User: This nanobody is designed against a bacterial OmpR/PhoB-type domain-containing protein.

Target: MKRVNFVSLDFLTLQWFCNTLQTQHPQTQAAKELYDALEALYAGKSDSLMLELGEAIPEAASTSLVCGNLLIDSKSRRVIRDGAEIQLTPKEFDILYFLARNRGEVFTKEQIYQAVWAEEYYTADSNIMAFIRKLRKKIEPNPDAPEYILTIWGIGYKFNDKLRQSEI

Starting nanobody: QVQLQESGGGLVQAGGSLRLSCAASGTIFRNNEMGWYRQAPGKEREFVATIDSDGDTDYADSVKGRFTISRDNAKNTVYLQMNSLKPEDTAVYYCAVEQGTETNQMYWGQGTQVTVSS

The two are predicted to dock like this:
Amino acid sequence: MKRVNFVSLDFLTLQWFCNTLQTQHPQTQAAKELYDALEALYAGKSDSLMLELGEAIPEAASTSLVCGNLLIDSKSRRVIRDGAEIQLTPKEFDILYFLARNRGEVFTKEQIYQAVWAEEYYTADSNIMAFIRKLRKKIEPNPDAPEYILTIWGIGYKFNDKLRQSEI
Amino acid sequence: QVQLQESGGGLVQAGGSLRLSCAASGTIFRNNEMGWYRQAPGKEREFVATIDSDGDTDYADSVKGRFTISRDNAKNTVYLQMNSLKPEDTAVYYCAVEQGTETNQMYWGQGTQVTVSS
Repeated sequence: MKRVNFVSLDFLTLQWFCNTLQTQHPQTQAAKELYDALEALYAGKSDSLMLELGEAIPEAASTSLVCGNLLIDSKSRRVIRDGAEIQLTPKEFDILYFLARNRGEVFTKEQIYQAVWAEEYYTADSNIMAFIRKLRKKIEPNPDAPEYILTIWGIGYKFNDKLRQSEI
Repeated sequence: QVQLQESGGGLVQAGGSLRLSCAASGTIFRNNEMGWYRQAPGKEREFVATIDSDGDTDYADSVKGRFTISRDNAKNTVYLQMNSLKPEDTAVYYCAVEQGTETNQMYWGQGTQVTVSS
């Protein structure tokens, strides 16, 4: 059962909120929505406002990534290339998303392992070379000349940060 | 430019062994990945085994425990020891080298035939 408080705003308090937010507010989507909702109350276009705190510990950006012809949706854990969904195993998705979220940065096999497996060491399915090969077969237009997941020889792997330019 | 020369293919009875070799020449970077792939008639080319310059290896499930990949970095040569061969292993075996600087590129040999008779 959710606990709900009911607060009746008087017109002067509402006016104070609108004036304060108009001049000093964060540049976030939530702040813009709050301001618009209070203005609607003030203008008489609505009669009440429900405020609910969003997810308790929101991260800065849990969003879809568009990388060349790939759409990577972290919330639904879906990968789409050219309108067709690509089926990945959970670890394949986690590796892809980790690299794509940090595109342009080079990671060693050990760094990828630690980021994706966290403290689950000594598993039979921890071979990063094998996962990269399987990912490339699934997401690369030509796995023999990969353009999304790049090997940086002697160091590790990175997600290509120049894909948008190659679409032209 | 990279040139790859495979050797060691041939005809062998089921249960037998063969050792494939592949020497890479031309512009070979110190850090690379060498491997073996195979293609049976009417099938797509499939991964067999790979080994990087650090000696880390990977194998297809169908060959684990029977095949062993190794390399000699001084000679830029990769080997595939194939034991307990089965008729299903019959294919053209291709050597490959993956290397690059900004983008990855695979280079392929011409292949060597392996035929396992039952």

With residues numbered sequentially along each chain, how does it sit?

Advisor: The structures and effects described here all come from computational prediction, with no binding measured.

The nanobody's CDR2 faces the target's helices. D52 and D56 form salt bridges with the target's K109, while D58 pairs with R133, which also rests against the nanobody's framework F47. The target's loop residue W153 is flanked by N31 and E33 of CDR1 and E98 of CDR3. Farther along the nanobody, N104 hydrogen-bonds to the target's T151, and M106 and framework W108 lie against its D144.

User: What does N32->V in CDR1 do?

Advisor: Predicted binding is essentially unchanged, so the starting sequence remains the working design. N32 only grazes the target's W153, and valine holds no lasting contact. The nanobody's F29 moves against W153 as E33 and E98 leave it, a reshuffle with no apparent net benefit.

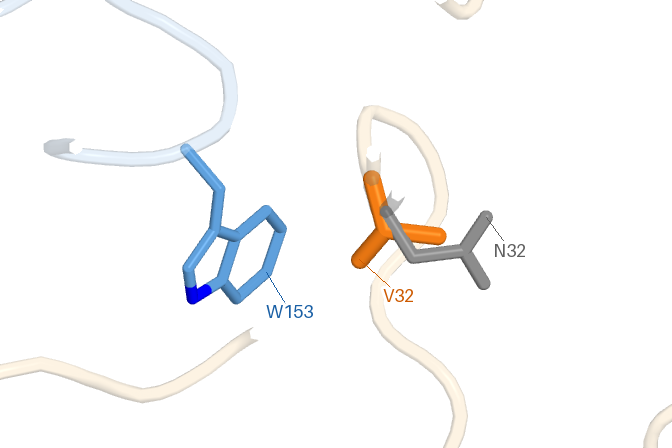
N32->V beside the target's W153, with the old side chain gray, the new one orange and target residues blue. Only one of the repeated predictions is pictured each time, with dashes for its possible hydrogen bonds; the discussion ignores those that don't recur across predictions.

User: And Q99->I in CDR3?

Advisor: That mutation is computed to be unfavorable and is dropped. Q99 just brushes the target's W153, and the isoleucine variant cannot be placed reliably. A branched, nonpolar side chain may disturb the loop, but the contacts do not reveal the cause.

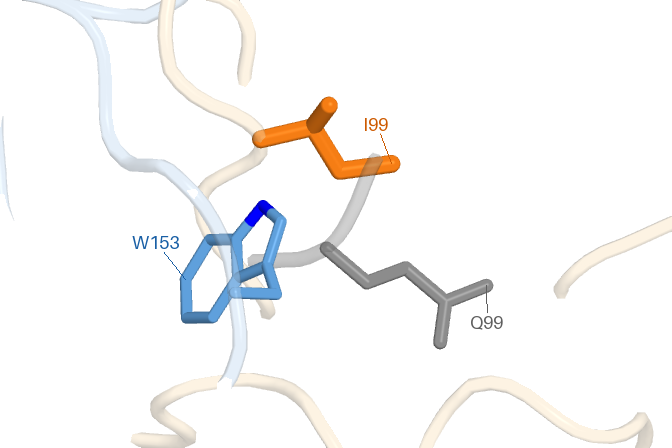
Q99->I overlaid on the earlier design's pose, near the target's W153.

User: What about M106->R, also in CDR3?

Advisor: The variant is predicted to bind more tightly and becomes the working design. Methionine simply lies against the target's D144. Arginine keeps that contact and adds a salt bridge and a backbone-to-backbone hydrogen bond. The nanobody's W108 also hydrogen-bonds to D144, although N104 loses its bond to the target's T151. A positive charge facing the acidic loop residue probably accounts for the gain.

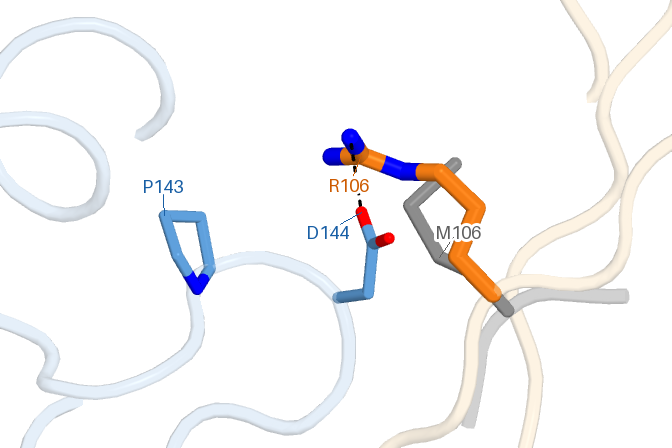
M106->R with the target's P143 and D144.

User: Suppose D52->Q and D54->R in CDR2 come together with R106->N.

Advisor: They are predicted to destabilize the complex severely, and none is kept. No dependable pose emerges. The mutations remove the charges that pair D52 with the target's K109 and R106 with its D144, and add a positive charge at 54, which had no stable contact. Any of these could contribute.

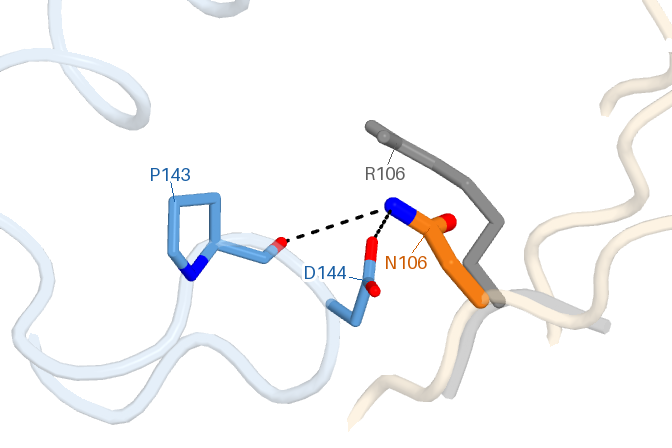
R106->N with the target's P143 and D144.

User: How does D56->S in CDR2 fare?

Advisor: It is computed to be favorable and joins R106 in the working design. The salt bridge to the target's K109 becomes a hydrogen bond from serine. With the nanobody's D52 already pairing with that lysine, a neutral partner may suffice, though the contacts do not show why it does better.

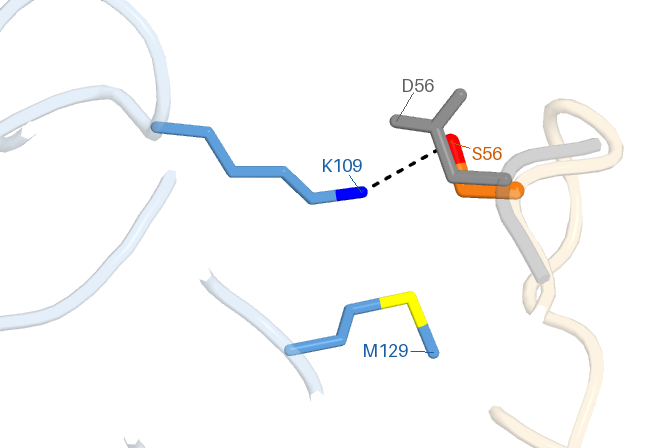
D56->S with the target's K109 and M129.

User: What happens with G100->V in CDR3?

Advisor: This variant is predicted to bind far more weakly, so glycine stays. G100 hardly meets the target's W153, whereas valine presses against both T151 and W153. The nanobody's N104 gains a hydrogen bond to the target's R136, and W108 loses its bond to D144. More contact does not help here, perhaps because the loop needs glycine's small size or backbone freedom.

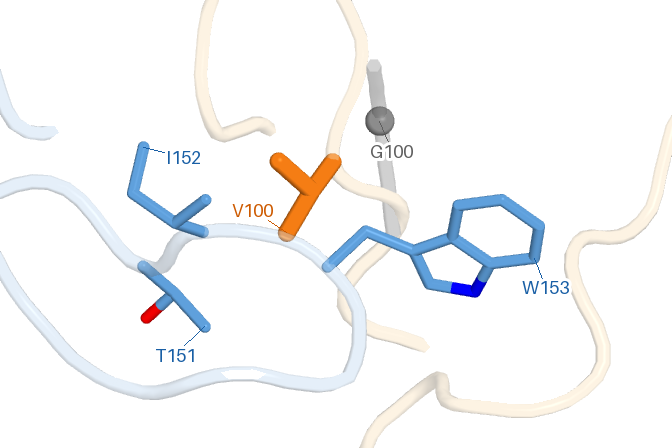
G100->V with the target's T151, I152 and W153.

User: And Q105->S in the same loop?

Advisor: The step is computed to be strongly unfavorable and is discarded. Q105 skims the target's D144 and A145, while serine makes no lasting contact. The nanobody's W108 comes away from D144 entirely, and N104 gains a hydrogen bond to the target's W153. Glutamine may therefore help position its neighbors.

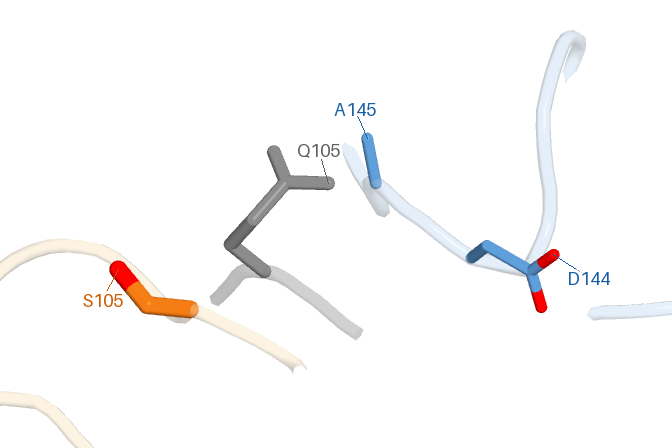
Q105->S with the target's D144 and A145.

User: Back in CDR2, what does D54->T do?

Advisor: It is predicted to destabilize the complex, so D54 remains. In the working design, this aspartate sits at the edge of contact with the target's K109, and threonine loses even that. A negative charge near the lysine may help without a close pairing.

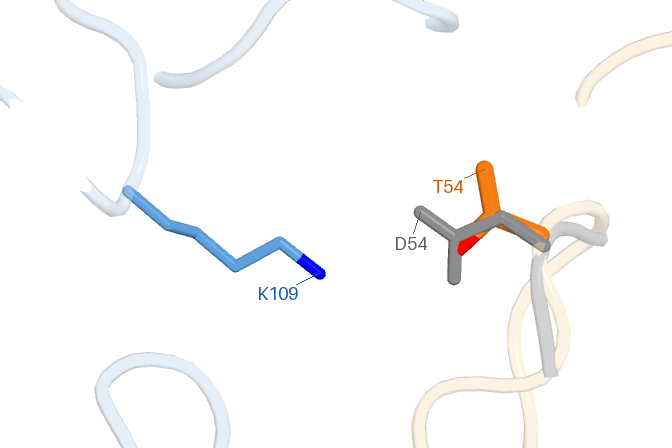
D54->T near the target's K109.

User: What about N104->G in CDR3?

Advisor: Much weaker binding is predicted, and the mutation is rejected. In the working design, N104 nestles against the target's P146, L150 and T151 and hydrogen-bonds to the T151 backbone. Glycine merely grazes W153.

The nanobody's E98 also loses a salt bridge to the target's R136, and R106 and W108 lose hydrogen bonds to D144. New contacts from the nanobody's E102 to the target's I152 and K158 do not compensate. Asparagine seems to anchor the loop against the target's strand.

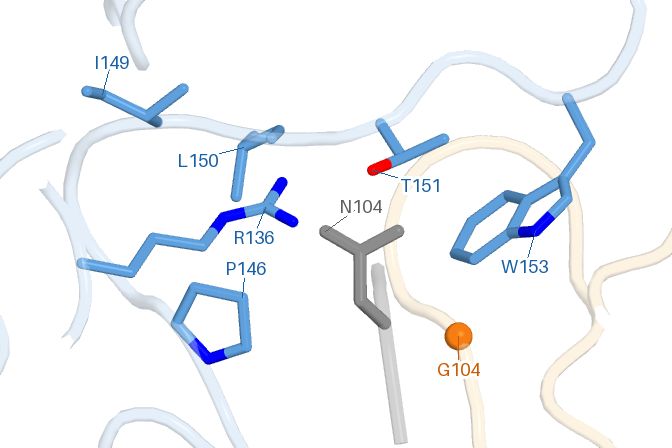
N104->G with the target's R136, P146, L150, T151 and W153.

User: How does D58->F in CDR2 turn out?

Advisor: It is computed to be highly unfavorable, leaving the working design as it is. D58 rests on the target's A130 and forms a salt bridge with R133. The phenylalanine variant has no trustworthy pose, plausibly because a bulky, neutral ring cannot replace that compact charge pair.

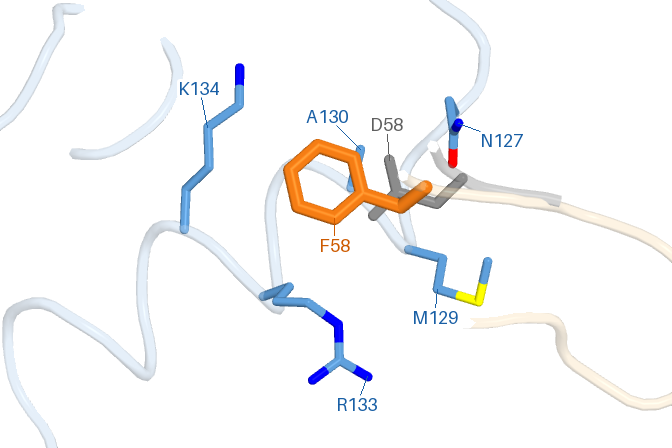
D58->F with the target's N127, M129, A130, R133 and K134.

User: And D58->I with Y59->F and R106->Y?

Advisor: The combination is predicted to bind far more weakly and is set aside. Its placement is uncertain. It removes the charges facing the target's R133 and D144, along with the hydroxyl of Y59, a residue only lightly touching R133. Lost salt bridges are a likely cause, but the effects cannot be separated.

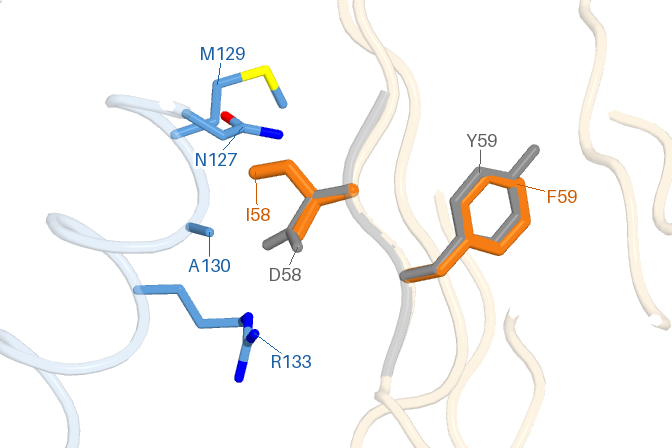
D58->I and Y59->F overlaid on the earlier design's pose, with the target's N127, M129, A130 and R133.

User: What of S56->Q, D58->N and Y59->E, all in CDR2?

Advisor: Together they are predicted to destabilize the complex greatly, so none carries forward. Again no reliable pose appears. Glutamine lengthens the side chain facing the target's K109, asparagine keeps aspartate's shape without its charge, and glutamate replaces a ring near the target's R133. The result fits a need for an acid at 58 without isolating it.

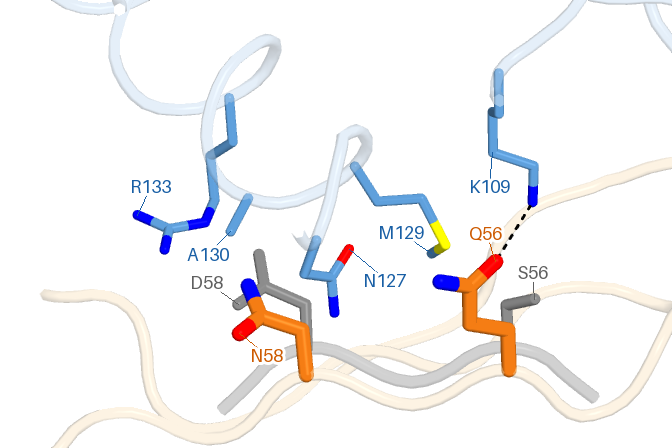
D58->N and S56->Q with the target's K109, N127, M129, A130 and R133.

User: What does E98->M in CDR3 do?

Advisor: It is predicted to stabilize the complex and enters the working design alongside S56 and R106. Glutamate pairs with the target's R136 and touches W153. Methionine gives up the salt bridge but fits against both P146 and W153, whose rings likely suit a flexible, nonpolar chain. The nanobody's N104 picks up a hydrogen bond to R136, while W108 loses its bond to the target's D144.

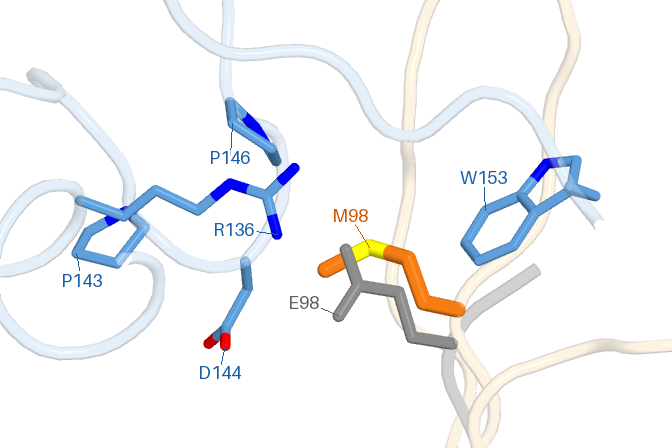
E98->M with the target's R136, D144, P146 and W153.

User: And M98->W?

Advisor: Tryptophan is predicted to bind more weakly, so methionine stays. The larger ring lies against the target's R136 and P146 but misses W153. The nanobody's D58 also loses contact with the target's M129, and E102 loses a salt bridge to K162. A rigid ring may fit this space less well than a chain that can bend.

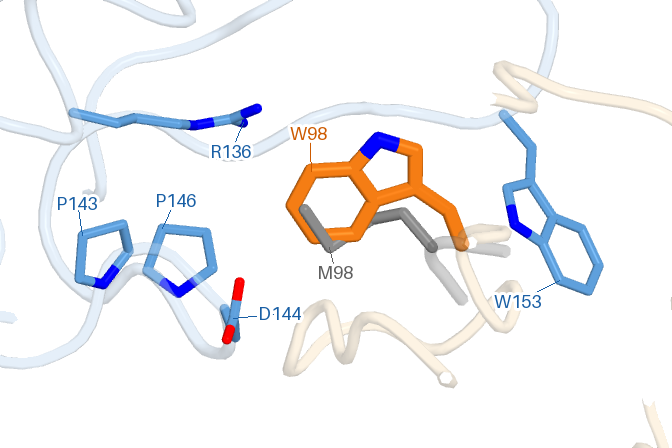
M98->W with the target's R136, D144, P146 and W153.

User: What happens with T50->V, D52->E and S56->D in CDR2?

Advisor: The set is computed to be favorable, and all three are adopted. V50, like threonine, only skirts the target's M129. E52 retains aspartate's contact with M129 and salt bridge to K109, while D56 restores its own bridge to that lysine. The nanobody's D54 loses a pairing with K109, D58 shifts from the target's M129 to N127, and W108 regains its hydrogen bond to D144.

No single mutation can take the credit. Since serine was preferred earlier, the best choice at 56 may depend on its neighbors.

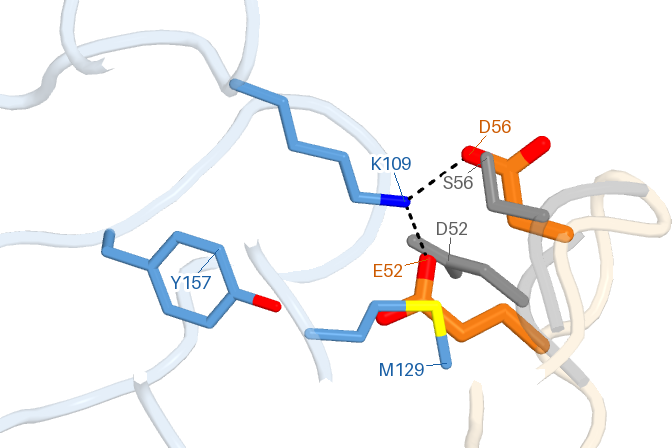
D52->E and S56->D with the target's K109, M129 and Y157.

User: How does R106->N fare alone?

Advisor: Weaker binding is predicted, and arginine is retained. Asparagine still lies against the target's D144 and keeps the backbone hydrogen bond, but an ordinary hydrogen bond replaces the salt bridge. With methionine also faring worse than arginine, this suggests the charge itself matters.

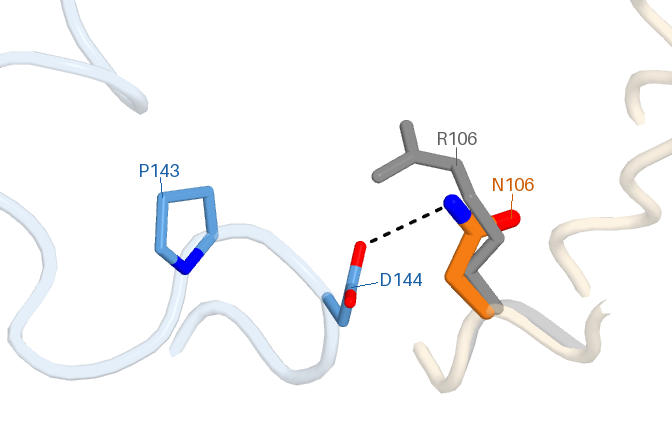
R106->N with the target's P143 and D144.

User: Which design comes out best, and what does this target want?

Advisor: The best carries T50->V, D52->E, E98->M and M106->R, with D56 back as it began. It is predicted to bind far more tightly than the start, with a confidently modelled interface.

Final nanobody: QVQLQESGGGLVQAGGSLRLSCAASGTIFRNNEMGWYRQAPGKEREFVAVIESDGDTDYADSVKGRFTISRDNAKNTVYLQMNSLKPEDTAVYYCAVMQGTETNQRYWGQGTQVTVSS

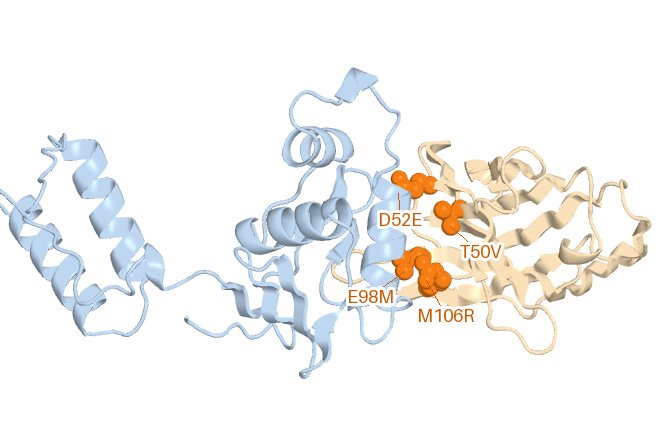
The whole final complex, with the target pale blue, the nanobody pale orange and side chains that differ from the start as orange spheres.

The predictions favor matching the target's charges: an acid at nanobody position 52 for K109, aspartate at 58 for R133, and arginine at 106 for D144, supported by W108. Position 56 can meet K109 with serine or aspartate, depending on context, and D54 is worth keeping nearby.

In CDR3, they favor a flexible, nonpolar methionine at 98 against the target's P146 and W153, glycine at 100, whose backbone now hydrogen-bonds to W153, and asparagine at 104 against the strand at T151. They argue against removing the charge at 58 or 106, adding bulk at 100, placing tryptophan at 98, or shortening 104. Q99 and Q105 also appear best left alone, despite how little they touch the target.